Minibinder mutations against an ATP synthase delta/epsilon subunit domain

The target is the ATP synthase F1 complex delta/epsilon subunit N-terminal domain-containing protein from the Patescibacteria group.

Target sequence: MIETEKEKILQVRINKATEVVWEGEALSVSSRNAKGEFDILGMHSNFICLVRDDPIKIIQLDGTSNTYNFKQSVLFVNNNTVKIYSNIE

Starting binder sequence: QGFHEPSPERYELTIEAIMKLIRSWLRAIERFARELRNKDLSAEVRKLARRRLKEAIEVLQDLGAIYELAKEEAEEEREEAEEEEEEEEDR

Predicted complex (target, then binder):
Amino acid sequence: MIETEKEKILQVRINKATEVVWEGEALSVSSRNAKGEFDILGMHSNFICLVRDDPIKIIQLDGTSNTYNFKQSVLFVNNNTVKIYSNIE
Amino acid sequence: QGFHEPSPERYELTIEAIMKLIRSWLRAIERFARELRNKDLSAEVRKLARRRLKEAIEVLQDLGAIYELAKEEAEEEREEAEEEEEEEEDR
């Protein structure tokens, strides 16, 4: 049970070159890309995605959601880790 | 992955975005390194600059790996698109 719950938890970090915008645990990360809307859940293999001018929605462990808007972001997913990289703007 | 639409522009845009990110982190690394050469920094500011520099180098390493993966995916998609029906006439 406990091990299964941890395997479904995402570790998310949103980076800009001068700061970490946000870092924490999440149940999901959602957005839109050229292929359409997507949801990232835990235990994924490598996944690279470009998001432009669309919100990135993060649902935290308590169900609270946060939304981040960047002009352009690259998302990289590896297992249960989601790294998001955005330019200064 | 069941998505095989040939769309070289989409992959090139992603690679282009990664290259811009790499340039942004390189500039940040240069700035933090320059700050660390300032002998007048307080101990607290110096410690923060060292941490930021280390973190930026780690991110740059990640971006390099992501760049290579994106290039591999783009090349695979390009090769698949070229192998379609029009191959017969390229000889």

All structures and effects on binding are computed, not measured, and each outcome reflects how a structure prediction model scores the interface.

Trial 1. Ser24Glu changes a residue in the binder's first helix that only grazes target Ala17 and Asn87. The predicted effect is neutral, so the starting design remains the reference, the best design so far. Glu24 hydrogen-bonds to target Asn87 and the backbone of Ile88, while binder Trp25 loses contact with target Tyr85. The gain and loss may cancel.

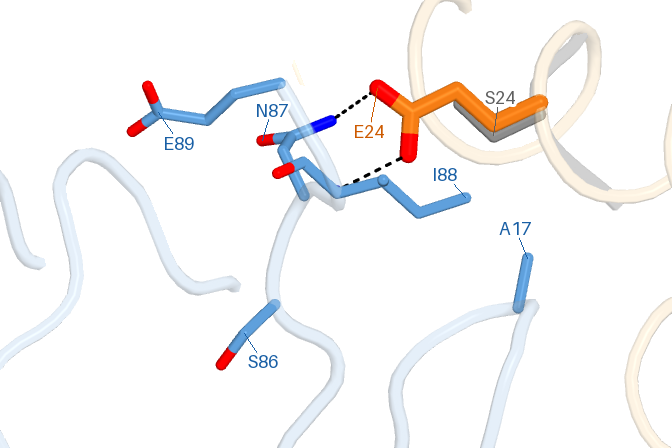
Ser24Glu near target Ala17, Asn87 and Ile88, with the old side chain gray, the new one orange and target residues blue. In every panel, a dashed line is a polar contact in that particular model; the text counts only contacts that most of the models share.

Trial 2. Gln1Asp alters the binder's N-terminal residue, which has no lasting contact with the target. The score does not separate the variant from the reference, which stays. Asp1 is likewise away from the interface. Binder Ser24 gains a hydrogen bond to target Asn87, and binder Asp62 loses one to target Tyr85, with no net effect.

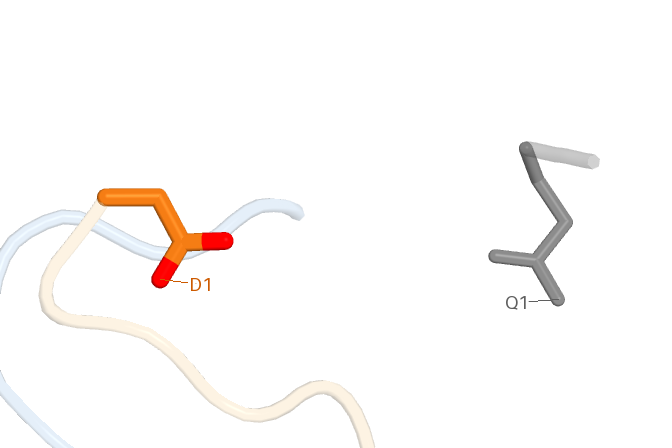
Gln1Asp, with the old binder laid onto the new pose and no target residue near enough to draw.

Trial 3. Arg10Lys replaces a first-helix arginine that rests against target Ala34. Predicted binding is essentially unchanged, and the mutation is not kept. Lys10 only brushes target Lys35, and the hydrogen bond from binder Asp62 to target Tyr85 again disappears. Neither lost contact seems essential here.

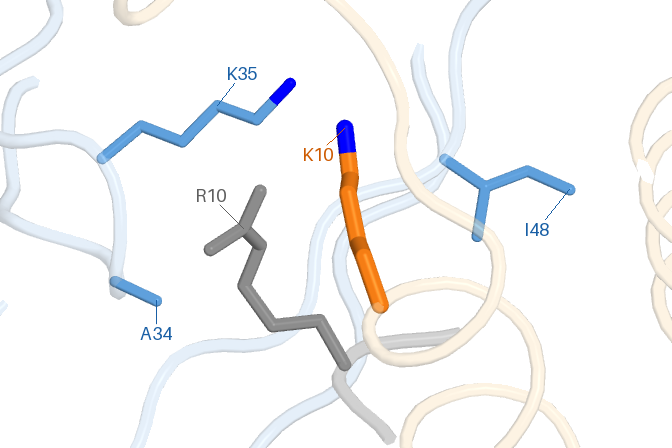
Arg10Lys beside target Ala34, Lys35 and Ile48.

Trial 4. Leu13Lys, Leu21Lys, Asp62Ser and Ile66Tyr are made together. Leu13 lightly touches target Leu50 and Arg52, while Leu21 lies against target Val74, Tyr85, Ser86 and Asn87. In the second helix, Asp62 forms a salt bridge with target Lys83 and a hydrogen bond with Tyr85, and Ile66 contacts target Ile48, Phe76 and Tyr85. The variant is far inferior by the score and is dropped. No reliable binding pose emerges. Placing a charge on a hydrophobic patch, removing a salt bridge and crowding the aromatics could each contribute.

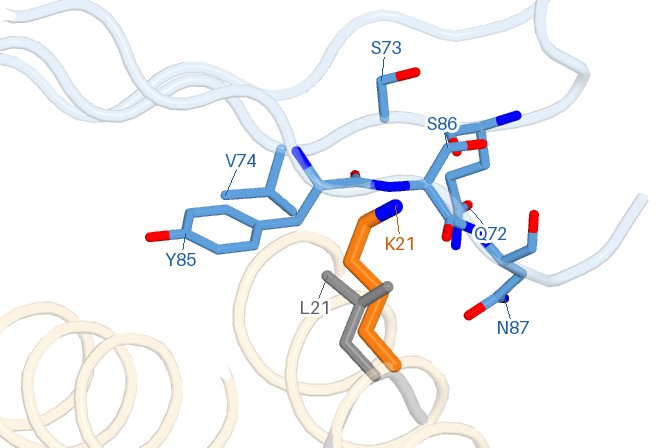
Leu21Lys near target Val74, Tyr85, Ser86 and Asn87, with the variant laid onto the reference pose.

Trial 5. Ala17Arg acts on a first-helix alanine that sits against target Gln72. It is predicted to weaken binding greatly and is discarded. The model cannot place the binder with confidence, probably because a long, charged side chain does not fit where a methyl group did.

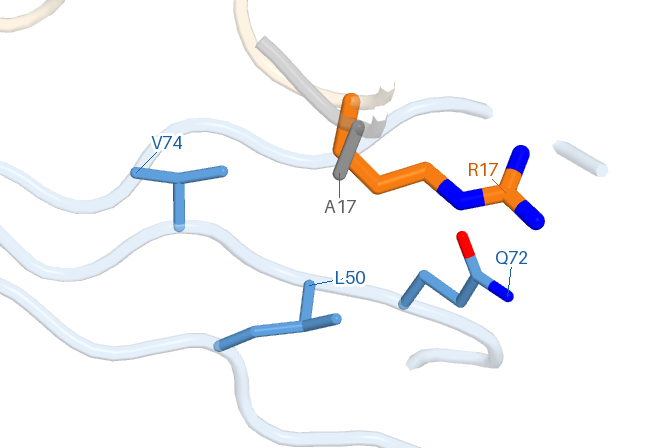
Ala17Arg among target Leu50, Gln72 and Val74.

Trial 6. Leu63Gly removes a second-helix side chain that leans on target Tyr85. The predicted effect is strongly negative, and the reference stands. The complex has no dependable pose. Glycine gives up hydrophobic contact with the ring and tends to destabilize helices, and either could explain the result.

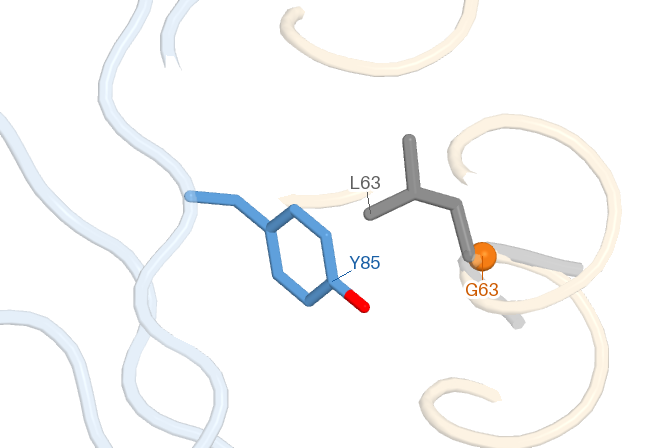
Leu63Gly next to target Tyr85.

Trial 7. This trial combines Thr14Val, Leu21Thr, Val59Ile and Leu63Tyr. Thr14 contacts target Leu50, Leu21 covers target Val74 and Tyr85 through Asn87, and Val59 and Leu63 both meet target Tyr85. By the score the combination is much inferior, so it is set aside. Its placement on the target is uncertain. Reshaping several side chains around one tyrosine may spoil the fit, though no single mutation can be blamed.

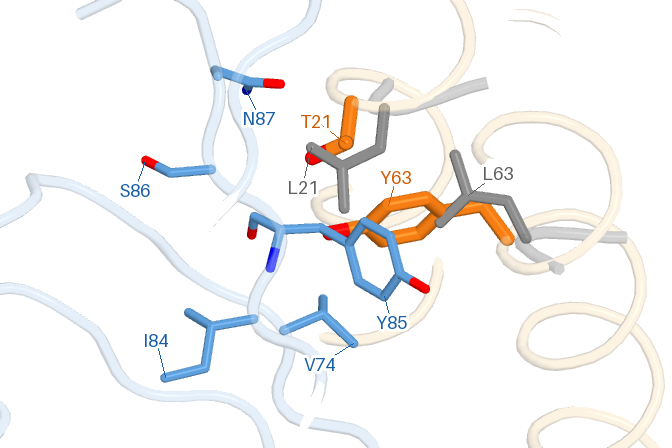
Leu21Thr and Leu63Tyr near target Val74 and Tyr85, with the variant laid onto the reference pose.

Trial 8. Val59Ala shortens a second-helix residue in contact with target Tyr85. The mutation is predicted to strengthen binding, and this variant becomes the reference. Ala59 still touches the tyrosine, but the pose shifts: binder Phe32 now meets target Thr18, binder Arg52 forms a salt bridge with target Glu19, and binder Glu55 rests on target Val20. The smaller side chain probably lets the helices settle into a position that reaches these residues.

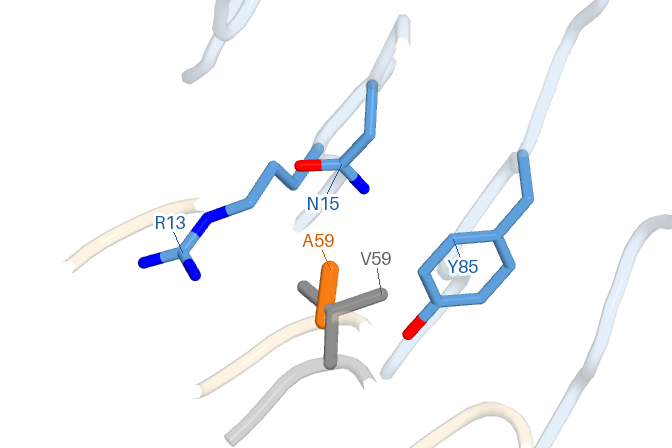
Val59Ala near target Arg13, Asn15 and Tyr85.

Trial 9. Glu58Ala, Asp62Tyr, Ile66Met and Leu69Gly all fall in the second helix. Glu58 grazes target Arg13, Asp62 engages target Lys83 and Tyr85, Ile66 lies on target Ile48, Phe76 and Tyr85, and Leu69 touches target Phe76. The predicted effect is large and negative, and none is kept. The binder finds no well-defined position. Losing acids that face basic target residues, along with the leucine against the phenylalanine ring, is a plausible combined cause.

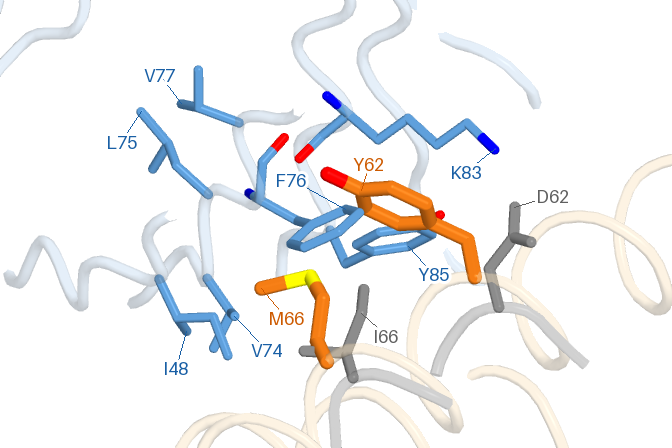
Ile66Met and Asp62Tyr near target Ile48, Phe76, Lys83 and Tyr85, with the variant laid onto the reference pose.

Trial 10. The mutations are Leu13Asp, Thr14Ile, Trp25His and Glu55Gln. In the reference, Leu13 skims target Leu50 and Arg52, and Thr14 skims target Ile48 and Leu50. Trp25 spans target Asn15, Lys16, Ala17 and Tyr85, and Glu55 contacts target Val20. The variant is superior by the score, and all four carry forward into the new reference. Ile14 now sits against target Ile48 and Cys49, while His25 retains only target Ala17. Asp13 and Gln55 keep their predecessors' contacts. Better hydrophobic contact at position 14 may help, but the trial does not isolate it.

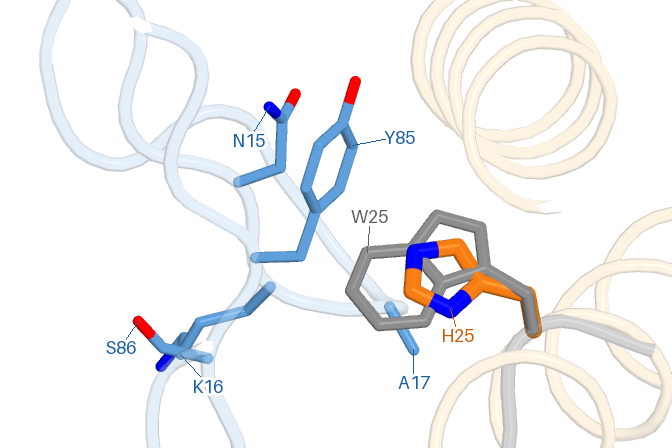
Trp25His beside target Asn15, Lys16, Ala17 and Tyr85.

Trial 11. Ala28Leu enlarges a first-helix residue that touches target Ala17. Binding is predicted to weaken sharply, so the alanine stays. Leu28 adds contact with target Ile88, and binder Arg52 reaches target Thr18. However, binder Leu21, His25 and Gln55 lose target Ser86, Ala17 and Val20, respectively. The extra bulk seems to prop the binder away from its other partners.

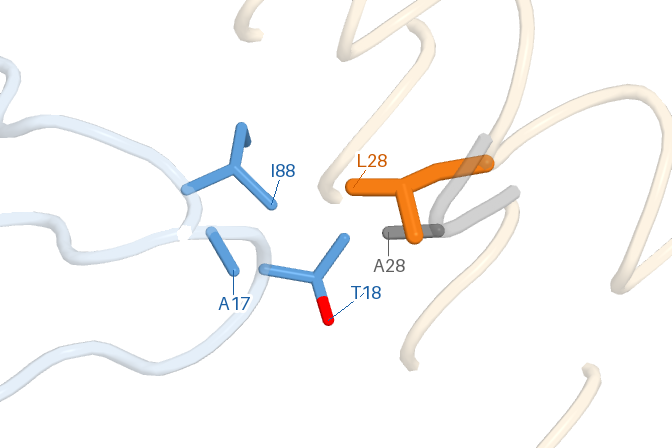
Ala28Leu near target Ala17, Thr18 and Ile88.

Trial 12. Tyr11Trp, His25Asp, Asp62Glu and Arg91Asp enter together. Tyr11 and the C-terminal Arg91 make no persistent target contact, His25 rests on target Ala17, and Asp62 engages target Lys83 and Tyr85. This variant is inferior by the score and is not retained. Trp11 reaches target Ile48, and Glu62 forms salt bridges with both target Arg13 and Lys83, while Asp91 stays free. Yet Asp25 only grazes target Ala17 and Thr18, and binder Ala59 leaves target Tyr85. These losses may outweigh the added contacts.

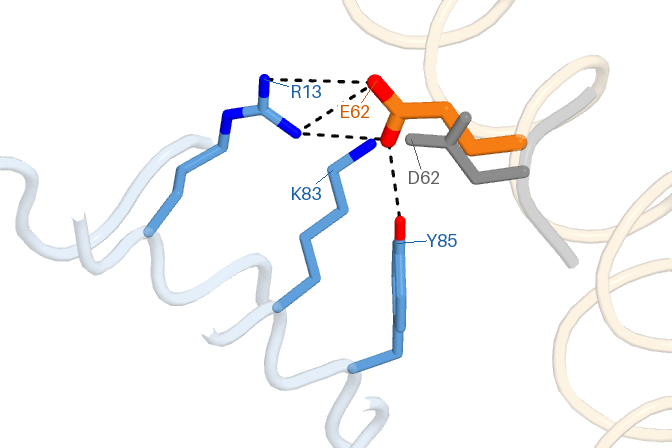
Asp62Glu among target Arg13, Lys83 and Tyr85.

Trial 13. Asp13Asn, Leu21Tyr and Ser24Pro are paired with the reversal Gln55Glu. Asp13 brushes target Leu50 and Arg52, and Ser24 brushes target Ala17 and Asn87. Leu21 lies on target Val74 and Tyr85 through Asn87, and Gln55 meets target Val20. The predicted effect is heavily negative, leaving the reference in place. Tyr21 keeps the leucine's partners and adds hydrogen bonds to target Gln72, Glu55 still meets target Val20, and Asn13 and Pro24 make only faint contact. The contacts do not explain so large a drop, although proline may strain the first helix.

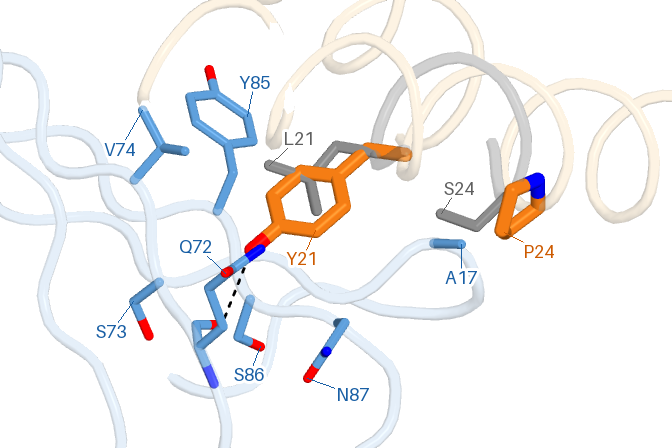
Leu21Tyr and Ser24Pro near target Ala17, Gln72, Val74, Tyr85 and Asn87.

Trial 14. This variant carries Lys20Ile, Arg31Glu, Phe32Ala and Arg52Phe. Lys20 is in marginal contact with target Gln72, Asn87 and Glu89, as is Arg31 with target Thr18. Phe32 rests on target Thr18, and Arg52 forms the salt bridge with target Glu19. The set is predicted to weaken binding severely and is rejected. No trustworthy pose remains. The side chains behind two interactions gained in trial 8 are gone, which may account for some of the decline.

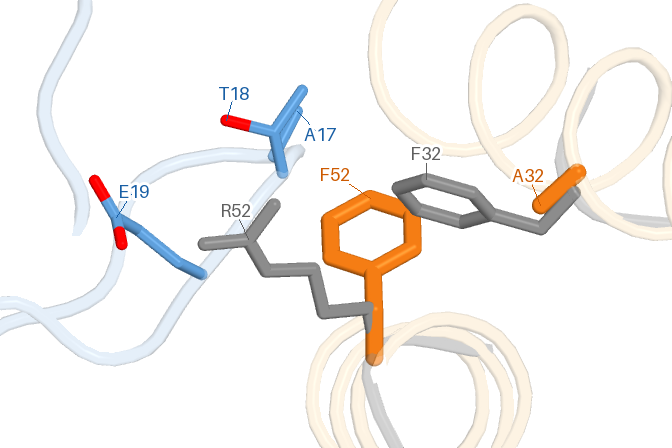
Arg52Phe and Phe32Ala near target Ala17, Thr18 and Glu19, with the variant laid onto the reference pose.

Trial 15. Ser24Glu recurs on the current reference, where the serine still only grazes target Ala17 and Asn87. The score shows no appreciable difference, and the serine is retained. Glu24 again hydrogen-bonds to target Asn87 and the Ile88 backbone, this time with no loss elsewhere. These bonds may simply replace ones that both partners would otherwise make with water.

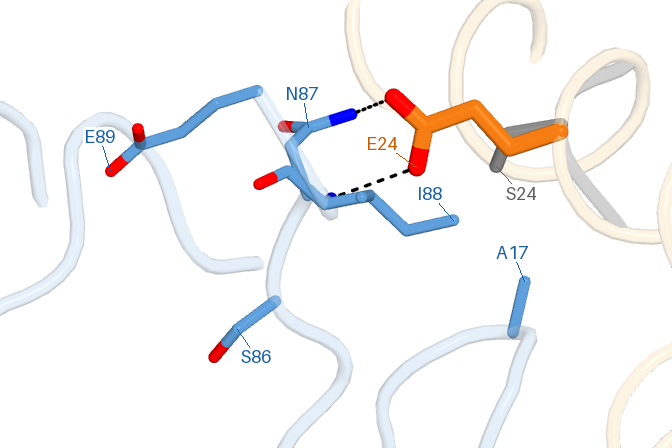
Ser24Glu on the current reference, near target Ala17, Asn87 and Ile88.

Trial 16. His25Thr replaces the first-helix ring that rests on target Ala17. The variant proves far inferior by the score and is dropped. Thr25 contacts target Thr18 instead, as does binder Ala56, while binder Ala28, Phe32 and Ala59 lose target Ala17, Thr18 and Tyr85, respectively. A ring such as histidine or tryptophan may hold the helix in register on this loop in a way that short threonine or aspartate cannot.

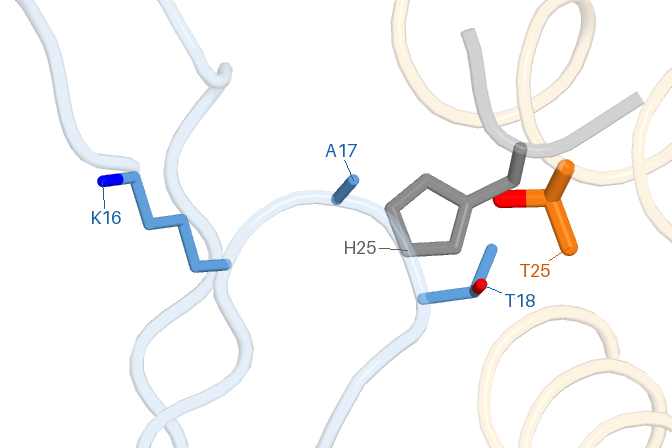
His25Thr beside target Lys16, Ala17 and Thr18.

The best design overall comes from trial 10 and carries Leu13Asp, Thr14Ile, Trp25His, Glu55Gln and Val59Ala. It is superior to the start by the score, and its interface is predicted with confidence.

Final binder sequence: QGFHEPSPERYEDIIEAIMKLIRSHLRAIERFARELRNKDLSAEVRKLARRRLKQAIEALQDLGAIYELAKEEAEEEREEAEEEEEEEEDR

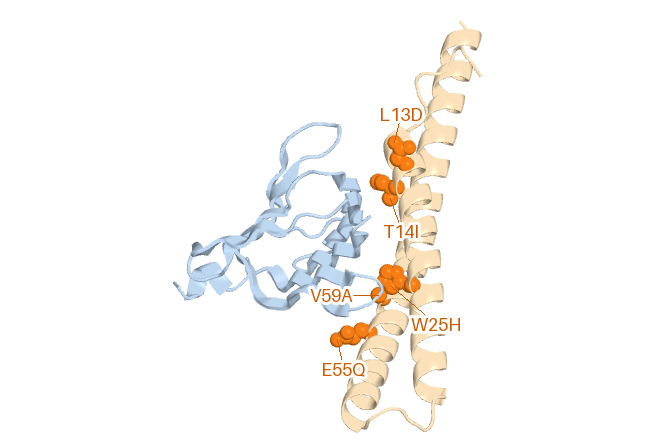
The whole final complex, with the target pale blue, the binder pale orange and side chains that differ from the start as orange spheres.

The predictions favor hydrophobic cover for the target's strand surface at Ile48, Val74, Phe76 and Tyr85. Binder Ile14, Ile18, Leu21, Leu63, Ile66 and Leu69 supply it, though only Leu63 is tested alone. They also favor alanine at binder positions 17, 28 and 59, where the helices appear to approach the target closely. At the target's Ala17–Thr18 loop, they favor a ring at binder position 25, accompanied by Phe32.

Around this center, the favored design pairs binder Asp62 with target Lys83, binder Glu58 with target Arg13, and binder Arg52 with target Glu19, while binder Gln55 covers target Val20. The separate value of each pairing is untested.

The predictions argue against bulk at binder positions 17 and 28, glycine at 63, threonine at 25 and, less certainly, proline within the first helix. Extra hydrogen bonds from binder position 24 bring no predicted gain, and new contacts elsewhere appear useful only when the existing fit survives.